# Side-chain recognition between a minibinder and a Vibrionales DNA-binding protein

The target is a DNA-binding protein from Vibrionales.

Target sequence: MSTISPVIPAPFVTYEEYSRVSGLPVGTIKDYVAQGKIVVKKKDRTKGRAFVNMVAMHELAAREAKELLG

Starting binder: SNEDDFLLVLFMELFYLFQANGPSPEIISAAAAILSKMSKKVVKRAKKVVSKFSKKERKNFKKFLKKAKKEEKKLKKAAQ

Computed backbone of the complex, before any changes:
Amino acid sequence: MSTISPVIPAPFVTYEEYSRVSGLPVGTIKDYVAQGKIVVKKKDRTKGRAFVNMVAMHELAAREAKELLG
Amino acid sequence: SNEDDFLLVLFMELFYLFQANGPSPEIISAAAAILSKMSKKVVKRAKKVVSKFSKKERKNFKKFLKKAKKEEKKLKKAAQ
């Protein structure tokens, strides 16, 4: 554990790939990004394309699950 | 519906984490919480999405769903 890096095989994915793994159309993904329900990678100094931040989405899912238990 | 779509997103996110990191209690507990809000229609949608994945991913999803359902029953009992 301490000597092995965390396994996050695809920390950033395109909207197209996210659509494939989530089952949502890209249009819905864009709407959710605008609503803050899907977290995207912040563009950096290189040419930027919007990517879903899978690490942040995992954390969001855990938080939302906790709140849904209310 | 909007809520159904969001629940599907969250459940699939936890499945991905399950595949990457293995079955941790935190991941399974979170999946159970989301599953408790999912209608049977949303569960079928998740299965349909996964049906297009590899054989290995489909097997992993079956394990994930089984563990989440078992945990969901425990959570419902604890909440009584």
């Amino acid at each position: 554990m301490s000597t092995i890096s965390p396994v996050i095989p695809a920390p950033f994915v395109t909207y197209e790939e996210y659509s494939r793994v989530s089952g949502l159309p890209v249009g819905t993904i864009k709407d959710y990004v605008a609503q803050g329900k899907i977290v995207v990678k912040k563009k950096d100094r290189t040419k930027g394309r919007a990517f879903v931040n899978m690490v942040a989405m995992h954390e969001l899912a855990a938080r939302e699950a906790k709140e849904l238990l209310g | 519906s909007n809520e159904d779509d969001f629940l599907l997103v969250l459940f699939m996110e936890l499945f991905y984490l399950f595949q990457a990191n293995g079955p941790s209690p935190e991941i399974i507990s979170a999946a159970a919480a989301i599953l408790s809000k999912m209608s049977k229609k949303v569960v079928k949608r998740a299965k349909k999405v996964v049906s297009k994945f590899s054989k290995k991913e489909r097997k992993n999803f079956k394990k994930f769903l089984k563990k989440a359902k078992k945990e969901e029953k425990k959570l419902k009992k604890a909440a009584q």

All structures and effects on binding described here are computed estimates, untested by experiment.

## The middle of the binder's first helix

The first mutant changes binder leucine 17, which rests against target His58, to tyrosine. The edit increases predicted affinity, and this mutant becomes the template, the design on which further edits are made and judged. Tyr17 still meets His58, so the contacts alone do not explain the gain.

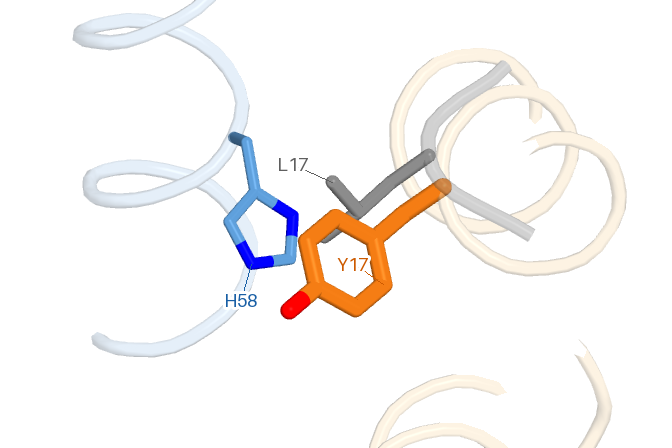
Leucine 17 to tyrosine beside target His58, with the old side chain gray, the new one orange and the target blue. In every panel, a dashed line is a polar contact in that particular model; the text goes by what most predictions agree on, which may be fewer bonds.

Binder tyrosine 16, which touches target Val7 and Val21 and hydrogen-bonds to the latter's backbone, changes to phenylalanine. The edit appears beneficial to modeled binding and is kept. Phe16 retains both valines and adds target Met54, while binder Phe53 reaches target Val21. These nonpolar surroundings probably suit a ring without a hydroxyl.

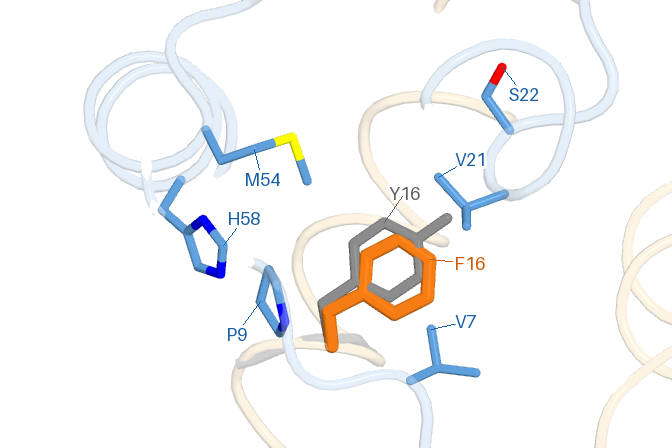
Tyrosine 16 to phenylalanine among target Val7, Val21 and Met54.

Binder glutamate 13, hydrogen-bonded to target Tyr18 and lying against Met54 and Met57, changes to histidine. The predicted result is near parity with the template, which keeps Glu13. His13 preserves the bond to target Tyr18 and adds one to His58, with no evident benefit.

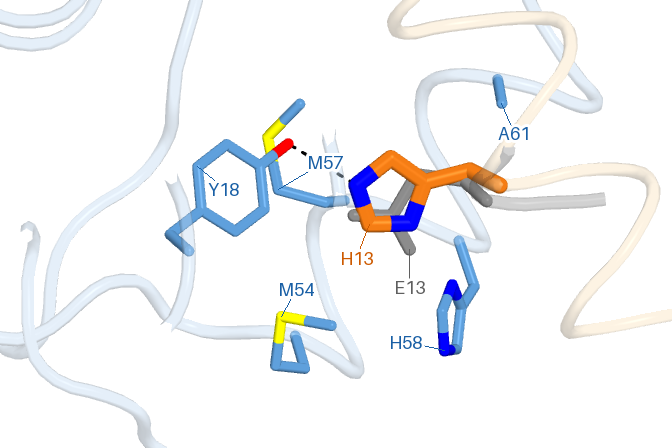
Glutamate 13 to histidine near target Tyr18, Met57 and His58.

The next mutant changes valine 9 to methionine and leucine 14 to phenylalanine. The old side chains touch target Leu24 and Ala61, respectively. The mutant shows better predicted binding, and both edits are kept. Met9 spans target Tyr18, Leu24, Tyr32, Ile38 and Met57, while Phe14 covers target Ala61, Ala62 and Ala65. Fuller nonpolar burial is the likely reason, though this comparison cannot apportion the credit.

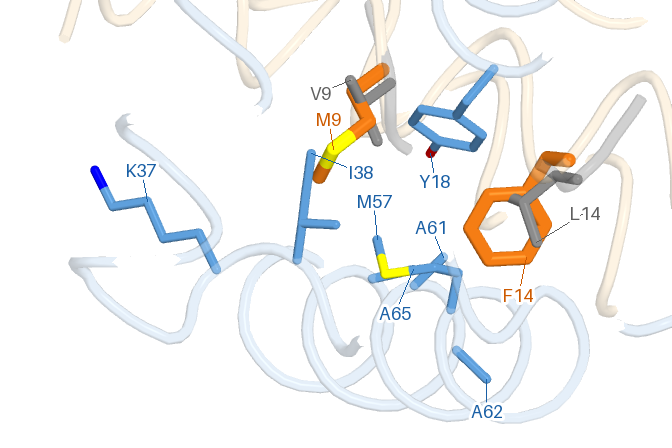
Valine 9 to methionine and leucine 14 to phenylalanine, with target Tyr18, Ile38, Met57, Ala61 and Ala65.

## The amino terminus and the turns that follow

Binder serine 1, which has no steady target contact, changes to tyrosine. For predicted binding, the edit is strongly detrimental, and Ser1 stays. Tyr1 also finds no partner, while binder Glu13 loses contact with target Met57 and Ala61. The effect seems indirect, and its cause is unclear.

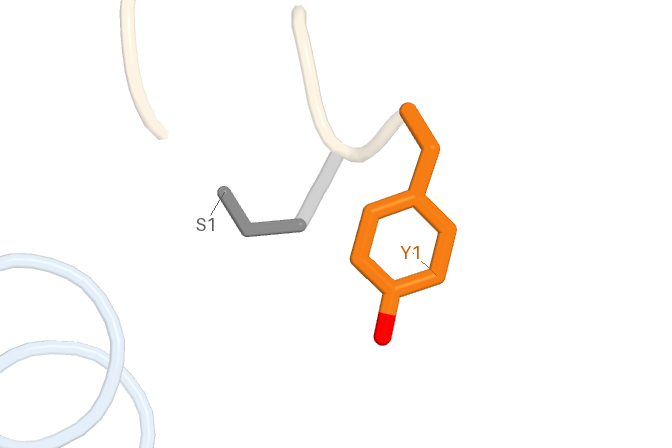
Serine 1 to tyrosine, with the old binder laid onto the new pose.

Binder methionine 12, which leans on target Ser22, changes to asparagine. Bearing this edit, the binder is expected to bind less strongly, so Met12 stays. Asn12 hydrogen-bonds to the backbone of target Ser22, which may not repay the lost packing and the cost of stripping water from an amide.

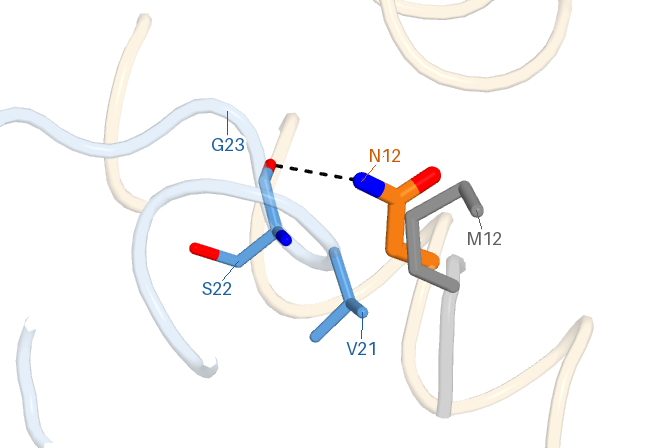
Methionine 12 to asparagine beside target Val21, Ser22 and Gly23.

Another mutant changes methionine 9 to tryptophan and phenylalanine 53 to aspartate. Met9 occupies the target pocket around Tyr18 and Met57, and Phe53 touches target Val21 from a binder loop. Together the edits sharply decrease predicted affinity, and neither is kept. The binder can no longer be placed reliably on the target. Tryptophan may be too bulky, or aspartate ill suited to a nonpolar site, but the effects cannot be separated.

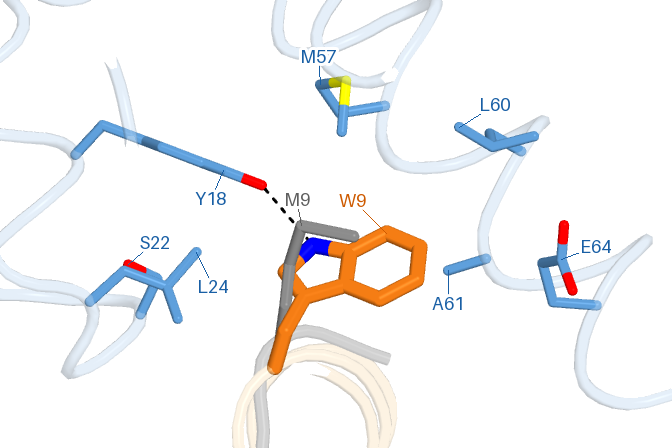
Methionine 9 to tryptophan, with target Tyr18, Leu24 and Met57.

Binder phenylalanine 6, set against target Tyr32, Lys37 and Glu64, changes to tyrosine. The edit appears inconsequential for modeled binding and is not adopted. Tyr6 hydrogen-bonds to target Glu64, perhaps merely replacing bonds to water.

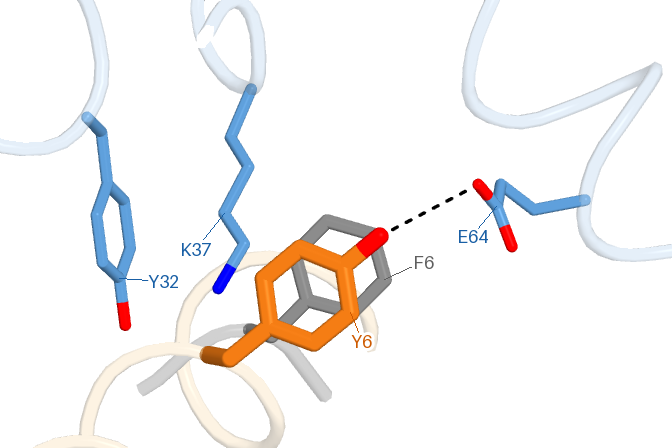
Phenylalanine 6 to tyrosine among target Tyr32, Lys37 and Glu64.

## The edges of the interface

Binder tyrosine 17, lying against target His58, changes to proline. The predicted result is a gain over the template, and Pro17 is kept. Proline only grazes His58, but binder Ile34 and Leu75 now meet target Ala65 and Leu69, respectively, as some other contacts lapse. Proline often bends a helix, so this position may act through the seating of the binder more than through its own contacts.

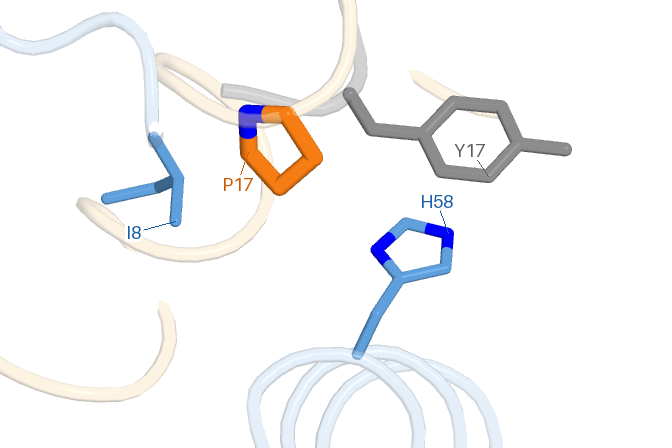
Tyrosine 17 to proline near target Ile8 and His58.

Valine 50, in the binder's third helix and without a lasting target contact, changes to alanine. The mutant shows better predicted binding and becomes the template. Ala50 also stays clear of the target, but binder Glu57 forms a salt bridge with target Arg20. The smaller side chain may let the binder's helices settle differently.

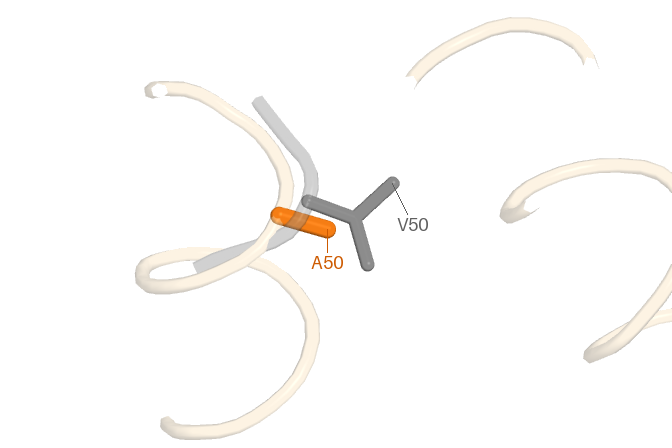
Valine 50 to alanine, with no target residue near enough to draw.

Alanine 33, which meets target Ala65 and Leu69 from the binder's second helix, changes to leucine. For predicted binding, the edit is detrimental, and Ala33 stays. Leu33 touches only target Leu69, which loses its contact with binder Leu75. The gap probably has little room beyond a methyl group.

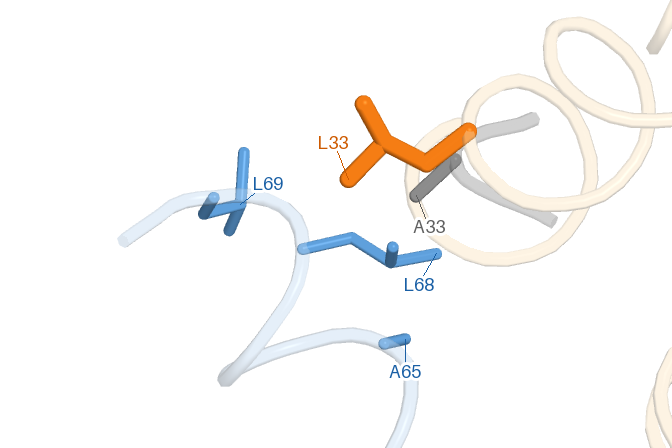
Alanine 33 to leucine beside target Ala65, Leu68 and Leu69.

## The central patch and the target's Gly23 loop

Binder phenylalanine 14, covering target His58, Ala61, Ala62 and Ala65, changes to asparagine. With this edit, the binder is expected to bind far less strongly, and the template stands. Asn14 scarcely reaches target Ala61, and seems too short and polar for this alanine-rich surface.

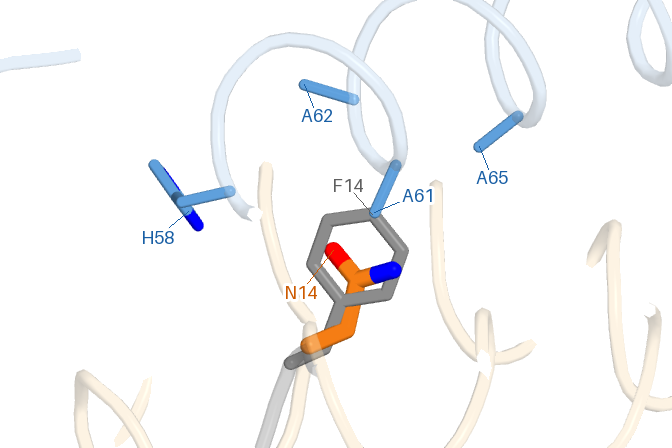
Phenylalanine 14 to asparagine opposite target His58, Ala61, Ala62 and Ala65.

Glutamate 13 to histidine returns on the current template, where Glu13 hydrogen-bonds to target Tyr18 and touches Met57 and Ala61. The edit greatly decreases predicted affinity and is dropped. His13 rests on target Met54 and Met57 but this time makes no bond to Tyr18. That difference may explain why the earlier template tolerates the same edit.

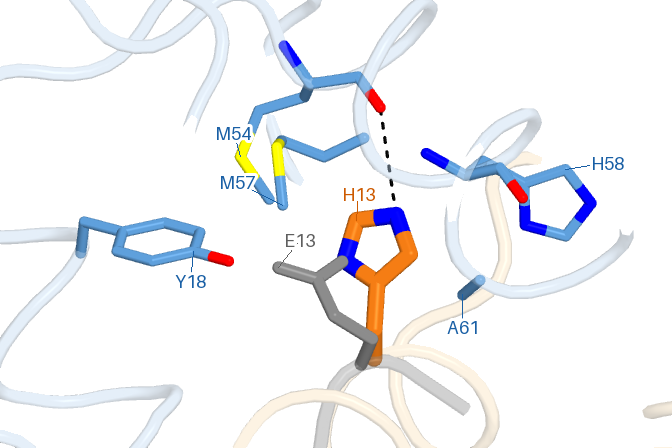
Glutamate 13 to histidine among target Tyr18, Met54 and Met57.

The same glutamate 13, with its bond to target Tyr18, next changes to glutamine. The edit appears to matter little for modeled binding, and Glu13 stays. Gln13 keeps that bond and adds another to the backbone of target Met54, suggesting that reaching Tyr18 counts for more than carrying a charge.

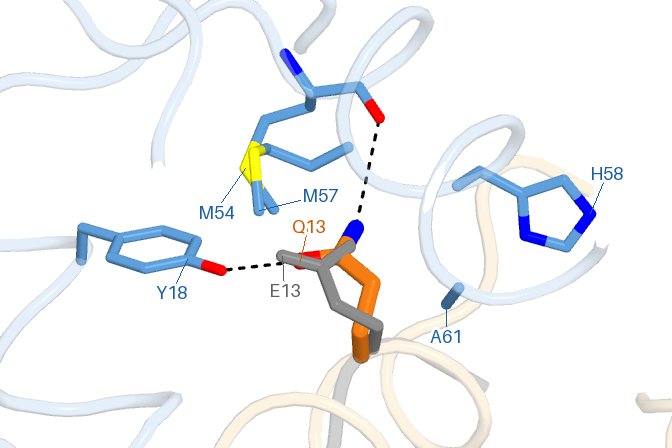
Glutamate 13 to glutamine near target Tyr18, Met54 and His58.

Binder phenylalanine 14, spread over target His58 and the neighboring alanines, reverts to leucine. The predicted result is a loss relative to the template, so Phe14 stays. Leu14 touches only target Ala61. This single edit isolates a contribution from Phe14 and suggests that breadth matters as well as nonpolar character.

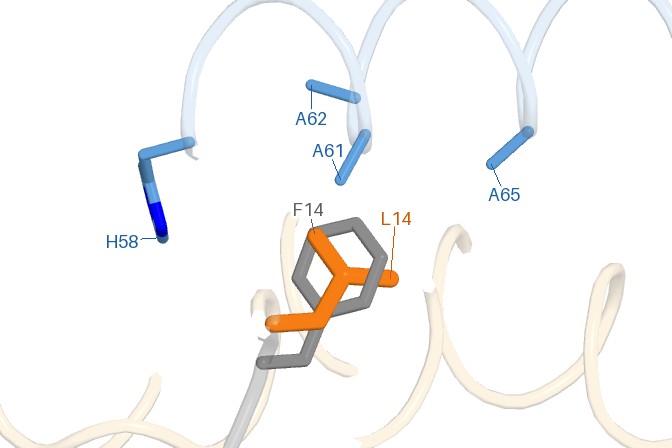
Phenylalanine 14 to leucine opposite target His58, Ala61, Ala62 and Ala65.

Binder leucine 8, which sits against target Gly23, changes to histidine. The mutant shows much poorer predicted binding and is set aside. The binder adopts a different pose, with His8 hydrogen-bonded to target Tyr18 and touching Leu24 and Tyr32. In the template these residues surround binder Met9, so the new contacts probably displace a better arrangement.

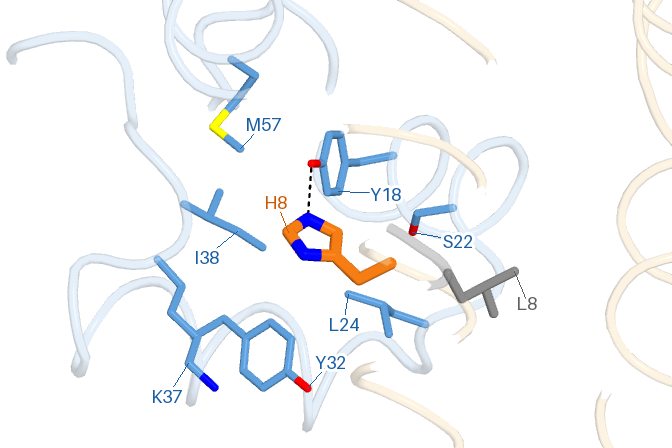
Leucine 8 to histidine, with target Tyr18, Leu24 and Tyr32.

Valine 49, which meets target Gly23 from the binder's third helix, changes to leucine. For predicted binding, the edit is about neutral, and Val49 stays. Leu49 adds target Ser22 while binder Leu8 loses target Gly23, possibly an even trade.

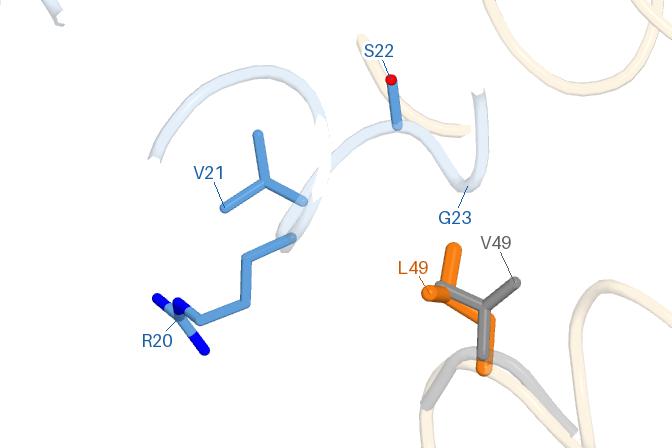
Valine 49 to leucine beside target Ser22 and Gly23.

Binder glutamate 13, in contact with target Tyr18, Met57 and Ala61, changes to valine. Bearing this edit, the binder is predicted to bind much less strongly, and Glu13 stays. Val13 only brushes target Ala61, the pose shifts, and binder Phe6, Leu8 and Phe14 lose contacts. A short side chain unable to bond to target Tyr18 probably fails to hold the helix in place.

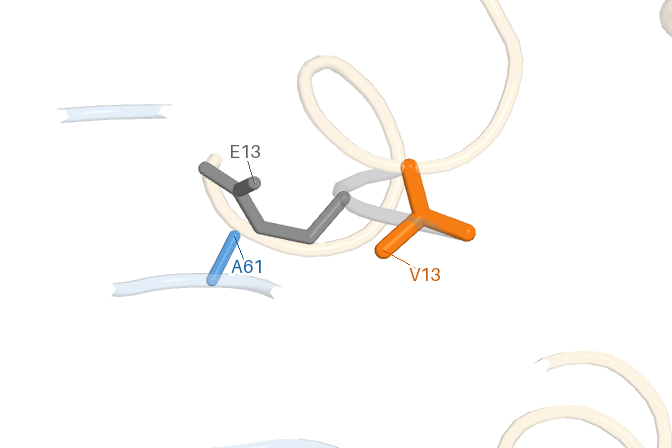
Glutamate 13 to valine near target Ala61, with the old binder laid onto the new pose.

## The interface as a whole

The best design of the series carries Met9, Phe14, Phe16, Pro17 and Ala50. Its interface is modeled with confidence, and its predicted binding is far better than that of the starting binder.

Final binder: SNEDDFLLMLFMEFFFPFQANGPSPEIISAAAAILSKMSKKVVKRAKKVASKFSKKERKNFKKFLKKAKKEEKKLKKAAQ

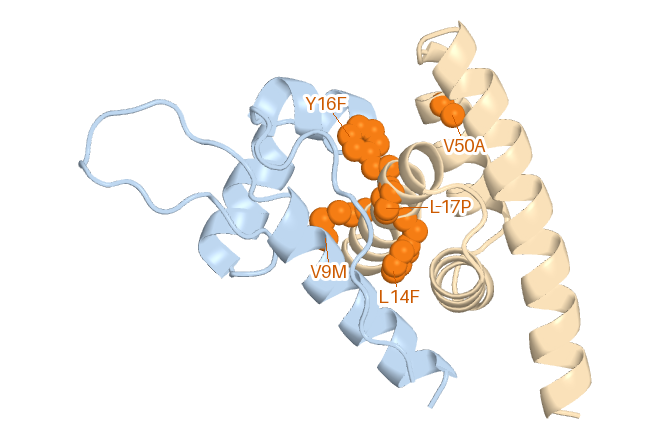
The final complex, with the target pale blue, the binder pale orange and side chains that differ from the start as orange spheres.

The predictions favor a largely nonpolar face on the binder's first helix. Position 14 does best with a broad aromatic ring over target Ala61, Ala62 and Ala65. Flexible Met9 fits the target pocket around Tyr18 and Met57, although its benefit is never isolated. Phenylalanine is preferred to tyrosine at position 16, and Leu8 and Met12 to the polar replacements tried. Amid these residues, position 13 calls for a side chain that hydrogen-bonds to target Tyr18, with glutamate and glutamine serving about equally.

At the edges, the predictions favor proline at binder position 17 and small side chains at 1, 33 and 50. They disfavor a short polar residue at 14, a residue at 13 that forgoes its hydrogen bond, and the pairing of Trp9 with Asp53. An added hydrogen bond, as at positions 6, 12 and 13, is by itself no assurance of better predicted binding.